Researcher: What surface does the binder cover on this target, a sigma-70 family RNA polymerase sigma factor from Actinomycetes? These are the starting sequences.

Target: MGSDLTDRASFEDMYQRHHVLVVKFLWRRLPADAVEDAAAEVFLLAWRGRRQLRGEVLPWLYGIARRVAADVMRQRERASRLGERLRGSTGEAAGPAAEAAALDRASAVHALRGLSVRDREVLMLVSWEGMDVAGAAKVLGCSAATFAVRLHRARRRLERWERLAADERAEVAKSTQAMRLEERTR

Binder, a 65-residue minibinder: MENPDYKTPEEAKAMSPEERRAYVREAREAASSPEEREALRQRLLEYPDVLGGEESMYLMFLAAI

The two are predicted to dock like this:
Amino acid sequence: MGSDLTDRASFEDMYQRHHVLVVKFLWRRLPADAVEDAAAEVFLLAWRGRRQLRGEVLPWLYGIARRVAADVMRQRERASRLGERLRGSTGEAAGPAAEAAALDRASAVHALRGLSVRDREVLMLVSWEGMDVAGAAKVLGCSAATFAVRLHRARRRLERWERLAADERAEVAKSTQAMRLEERTR
Amino acid sequence: MENPDYKTPEEAKAMSPEERRAYVREAREAASSPEEREALRQRLLEYPDVLGGEESMYLMFLAAI
């Protein structure tokens, strides 16, 4: 069942047990330089709201962390657009960090383009955070049935994209082999 | 406990993207128990430091389907 976090000793025990999990959740969603401040904000909000905890601690903490991460990203997107205007523009380039992000995007972009932001969030909760359907649904504030439908759809989209990519690779390999054989028999 | 059969982040970086995808699919299929699936998940959690966020996200999703 849920924990009673009302007194400081109980809250401190919860913090020690969950701090690393919250930090990892944030690290997967935020730039590294924002993670410590965001984690502090999560636990400040958790302390302030500790009497309102219903159910399990981890889904509740991840719900808070999700909101904090969204706020941080909105603030950084606003700042990033200002920085781009000041630099005058060539493709978000701000040196090595922008180049590394571009390389990451190139290596994974094709694989992920069939997934919406919502699909990715759903998959992250079950994969990266290792949550079951009931816990992940509590993080998102939806029913377990709604989450299960979203998860099923996200999985099907990823599987379909993987199959299409595999079929495309197979067609390329056949064309290359036929071209080589044609060259040899010429 | 969870370990020797799963590639380190550095070993995975040395593979082509196609090889990584094949490896992760095989590892997921071989991981038949909840404990084995959790061990694979824990190893893949190490990948972003070396492979970057988007590639690591894709590989983790492959392990989850």

Modeller: It covers a helical surface where the target's L112, L115, L123, M124 and L158 form a hydrophobic patch, bordered by S127, W128 and charged residues including R155, E162 and R169. The binder's fourth helix lies across the patch, with its second and third helices at the edges. All structures and binding effects here are computed, and none has been checked by experiment.

Researcher: What is the expected effect of A64->L, near the end of the binder's fourth helix?

Modeller: It is expected to enhance binding. Alanine touches the target's S127 and makes a backbone hydrogen bond to R155. Leucine lacks that bond but reaches L123 and V126 as well as S127, probably burying nonpolar surface that a methyl group cannot cover. This variant becomes the baseline, the best design so far, on which the next mutation is made.

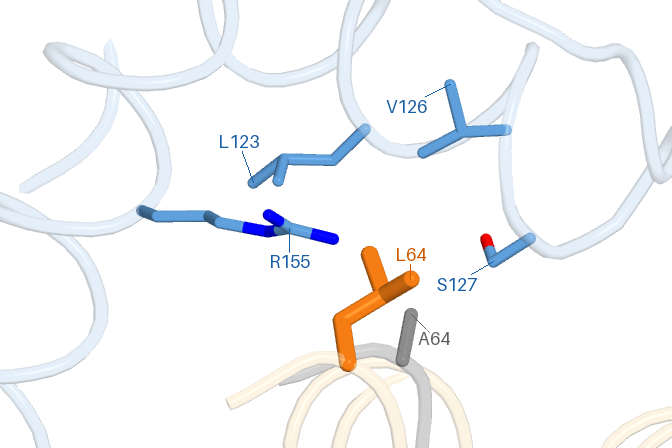
A64->L beside target L123, V126, S127 and R155, with the old side chain gray, the new one orange and target residues blue. Each close-up shows one of several predicted models, with close polar atoms joined by dashes; the discussion ignores those that don't recur across predictions.

Researcher: Should I65->H, at the binder's C-terminus, go into affinity maturation?

Modeller: No, it is predicted to undermine binding severely. Isoleucine rests against the target's L158 and E159, and the more polar histidine may be a poor partner for that leucine. The variant has no reliably modelled position on the target, so its contacts cannot confirm this. I65 stays.

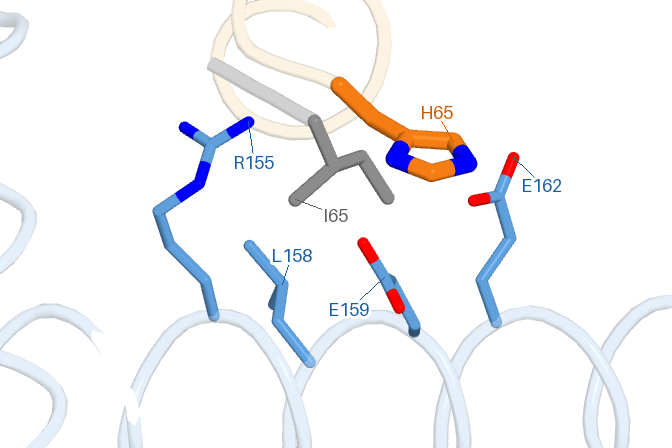
I65->H with target R155, L158, E159 and E162.

Researcher: Would Y58->L with L64->F, both in the fourth helix, compromise the binder's hold?

Modeller: Yes, the predicted hold is far weaker. In the baseline, Y58 contacts the target's L112 and hydrogen-bonds to E162, a bond that a leucine side chain cannot make. Phenylalanine might also crowd the space L64 fills. With no dependable placement for this variant, either mutation could be responsible, and neither is kept.

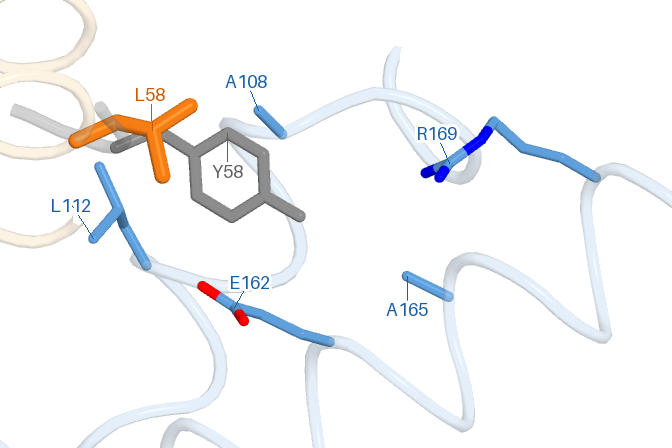
Y58->L with target A108, L112, E162, A165 and R169.

Researcher: What should I expect from P48->E in the third helix together with E54->L in the fourth?

Modeller: Stronger predicted binding. P48 lies against the target's W128, whereas glutamate reaches W27 and forms a salt bridge with R28. Binder D49 also gains a salt bridge with target K24, and binder M57 meets W128. At position 54, glutamate touches the target's S107, while leucine only grazes L112. Pairing acids with that basic patch is a plausible source of the gain, though neither mutation is tried alone. Both enter the baseline.

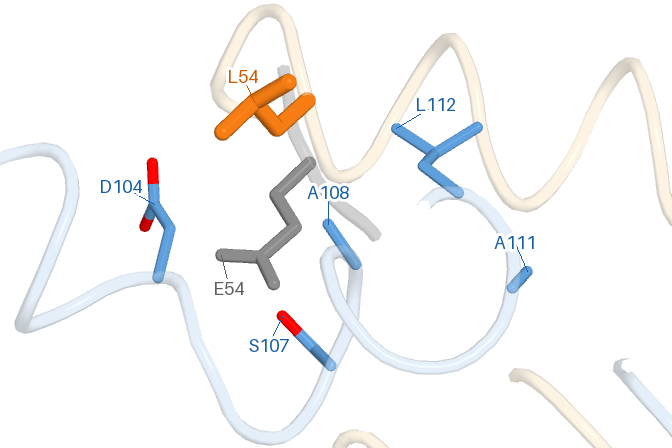
E54->L with target D104, S107, A108, A111 and L112.

Researcher: Is M60->L, in the fourth helix, worth including?

Modeller: It is optional, as predicted binding is about the same. Both side chains lie against the target's S127 and W128, although binder M57 loses touch with target L112. Either nonpolar residue seems adequate here, and the baseline keeps methionine.

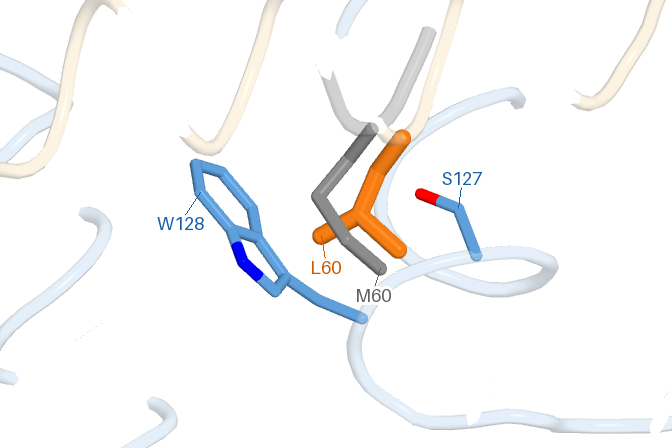
M60->L with target S127 and W128.

Researcher: Would N3->L, in the binder's N-terminal loop, loosen its grip?

Modeller: That is unlikely, since the modelled grip tightens. Neither residue makes a lasting contact with the target, and elsewhere binder M57 loses its contact with target M124, so the contacts do not explain the gain. L3 joins the baseline.

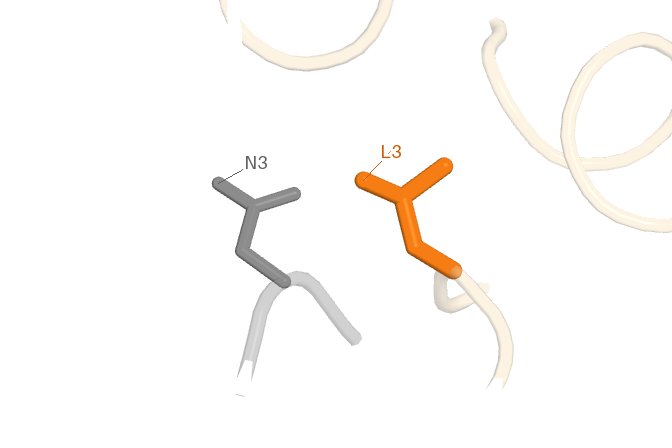
N3->L, with the old binder laid onto the new pose and no target residue close enough to draw.

Researcher: How is L64->A combined with I65->K expected to affect binding?

Modeller: It is expected to diminish binding greatly, and the variant cannot be placed with confidence. Alanine gives up the leucine's reach to target L123 and V126, undoing an earlier gain. Lysine replaces an isoleucine lying against target L158, E159 and E162. Those acids might seem to invite a positive charge, but lysine evidently does not rescue this pair. The baseline is unchanged.

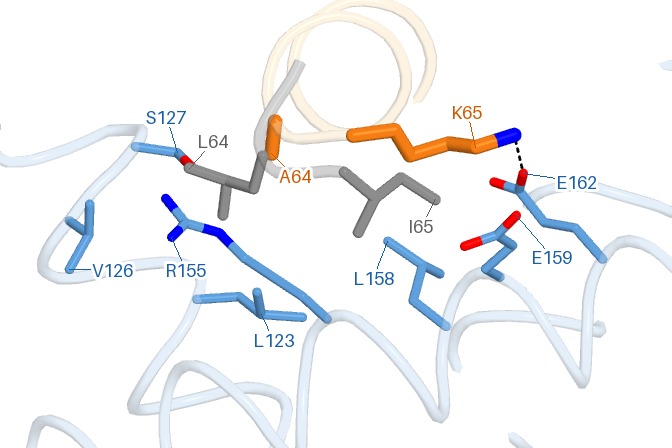
I65->K and L64->A with target L123, V126, S127, R155, L158, E159 and E162.

Researcher: Should R21->Y, in the second helix, be carried forward?

Modeller: No, it appears in the predictions to damage binding badly. Arginine forms a salt bridge with the target's D104 and lies against R169, despite their like charges. Tyrosine merely brushes S107 and A108. Losing the charge pair and the long side chain's contact probably costs more than relieving the repulsion returns. R21 stays.

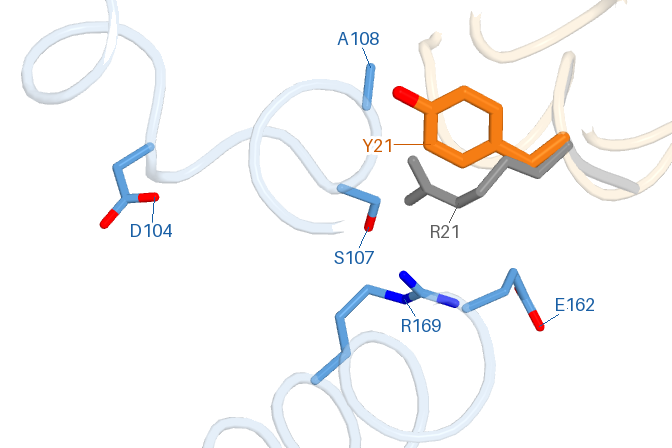
R21->Y with target D104, S107, A108, E162 and R169.

Researcher: Is P17->K, earlier in that helix, likely to weaken the hold?

Modeller: Yes, the predicted hold weakens. Proline touches the target's D104, but lysine finds no stable partner, even with that acid nearby. Binder R21 also loses its contact with target R169, and binder Y58 leaves target A108 and A111, suggesting that this edge of the interface shifts. The mutation is dropped.

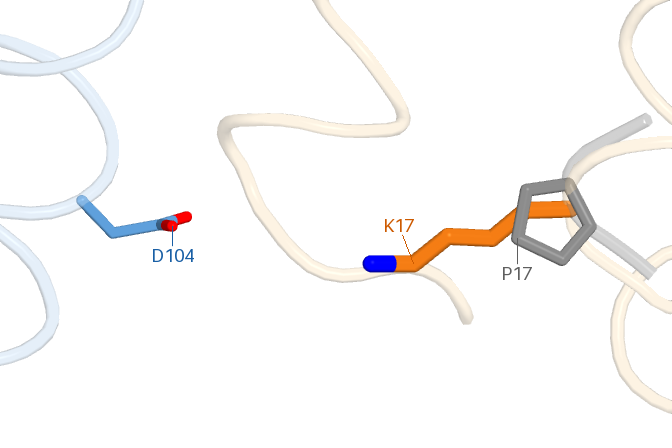
P17->K with target D104.

Researcher: What is the forecast for R41->N in the third helix plus F61->L in the fourth?

Modeller: Much weaker predicted binding. R41 hydrogen-bonds to the backbone of the target's S127 and W128 and rests against G130, while the shorter asparagine hardly reaches S127. F61 sits among the target's L112, L115, R120, L123, M124 and L158, of which leucine retains only L123 and L158. Both losses could matter, and their shares cannot be separated. Neither mutation is kept.

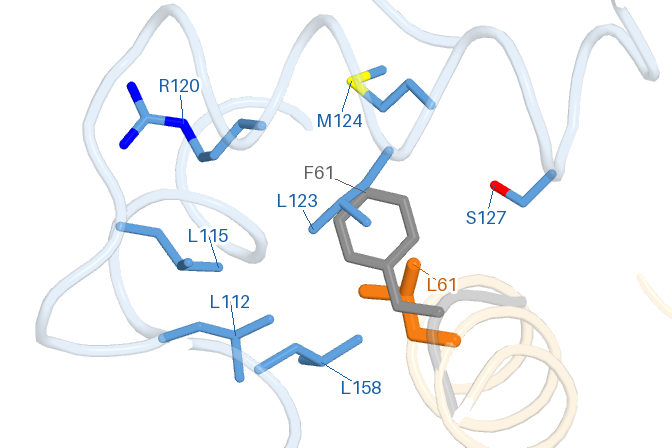
F61->L with target L112, L115, R120, L123, M124, S127 and L158.

Researcher: Does E55->N with F61->I, both in the fourth helix, belong in affinity maturation?

Modeller: No, the pair is predicted to undermine binding heavily. Asparagine picks up the target's D104, where glutamate has no consistent contact, but isoleucine keeps only L112 and L158 of the phenylalanine's pocket. Binder Y58 also stops lying against target E162 and gains a hydrogen bond to R169. An underfilled pocket is the likelier cause, although the asparagine may contribute. The baseline stands.

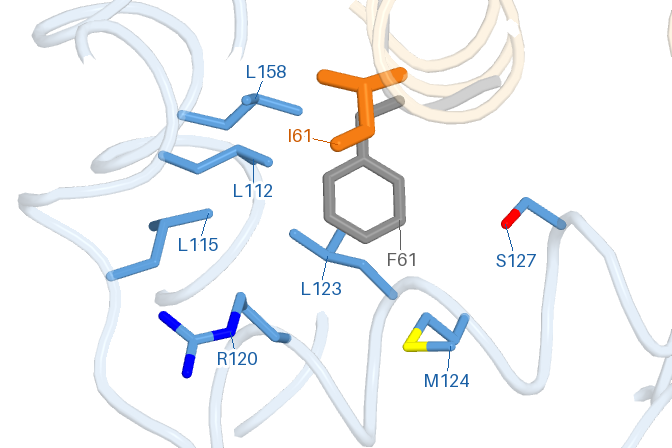
F61->I with target L112, L115, R120, L123, M124, S127 and L158.

Researcher: Would R21->D together with R41->K compromise the hold?

Modeller: Yes, severely, according to the prediction. Aspartate loses R21's salt bridge with target D104 and makes no lasting contact, even with the oppositely charged R169. Lysine preserves R41's charge and still touches target S127, but the backbone hydrogen bonds disappear, perhaps because they need arginine's broad guanidinium group. Binder Y58 also loses its bond to target E162. Either mutation could drive the decline, and both arginines stay.

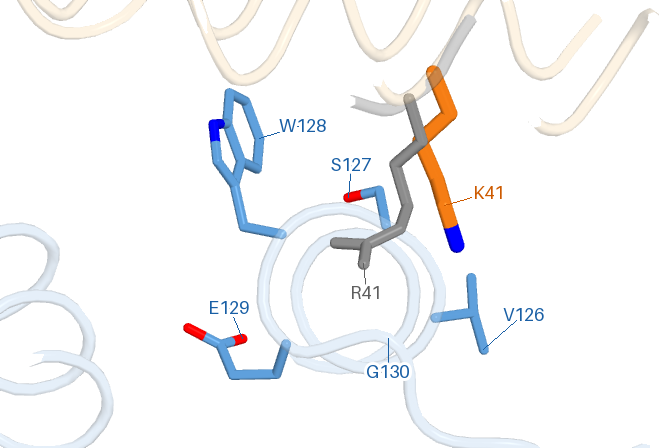
R41->K with target V126, S127, W128, E129 and G130.

Researcher: What effect is expected from F61->Y by itself?

Modeller: It is expected to reduce binding sharply. Tyrosine still meets the target's L112, L123, M124 and L158, but loses L115 and R120. The added hydroxyl probably fits poorly in this largely nonpolar pocket and displaces the ring. Taken with the leucine and isoleucine variants, this suggests that the site needs both the size and the nonpolar edge of phenylalanine, which stays.

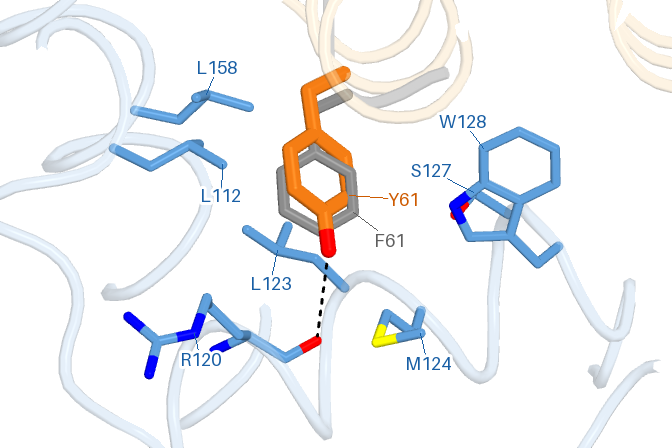
F61->Y with target L112, R120, L123, M124, S127, W128 and L158.

Researcher: Should P17->E in the second helix and A63->M in the fourth go forward together?

Modeller: Yes, they are predicted to boost binding. Glutamate touches the target's A108 in place of proline's contact with D104. Methionine reaches target S127, where alanine has no regular contact, although binder E48 lies less closely against target R28. The extra coverage may help, and since lysine at 17 fares worse, simply removing proline is unlikely to be the explanation. The credit belongs to the pair, and both enter the baseline.

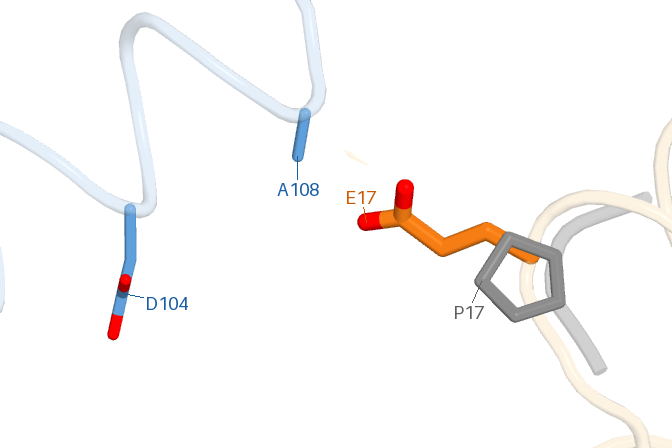
P17->E with target D104 and A108.

Researcher: Would R41->P with E55->L put the hold at risk?

Modeller: Yes, the computed hold is far weaker, and no trustworthy bound arrangement emerges. Proline cannot supply R41's hydrogen bonds to the target backbone and may distort the third helix. E55 only skims the target's V109, so position 41 is the stronger suspect, though unproven. Neither mutation is kept.

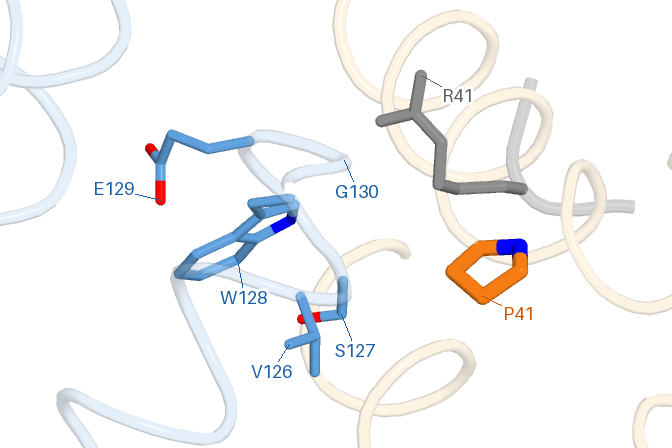
R41->P with target V126, S127, W128, E129 and G130, the variant laid onto the earlier design's pose.

Researcher: Which design is best overall?

Modeller: The baseline carrying N3->L, P17->E, P48->E, E54->L, A63->M and A64->L. Its predicted binding is far better than that of the start, and its interface is modelled with confidence.

Its sequence is: MELPDYKTPEEAKAMSEEERRAYVREAREAASSPEEREALRQRLLEYEDVLGGLESMYLMFLMLI

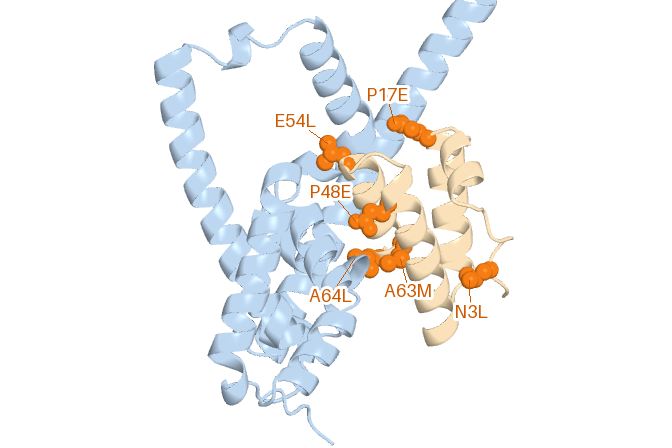
The whole final complex, with the target pale blue, the binder pale orange and side chains that differ from the start as orange spheres.

Researcher: What does this target want from a binder?

Modeller: The predictions favor a nonpolar core on the binder's fourth helix and tail: phenylalanine at 61 in the pocket lined by target L112, L115, L123, M124 and L158, leucine at 64 against L123 and V126, and isoleucine at 65 against L158. Position 60 accepts methionine or leucine beside target W128.

Around that core they favor arginine at binder position 21. With less certainty, because the evidence comes from paired mutations, they also favor R41 bonding to the backbone of target S127 and W128, Y58 bonding to target E162, acids at 48 and 49 facing target R28 and K24, and E17 together with M63.

They disfavor a hydroxyl or a smaller side chain at 61, polar replacements at 65, lysine at 17, and giving up the arginine at 21 or 41. Placing an opposite charge near a charged target residue is not enough by itself to improve predicted binding.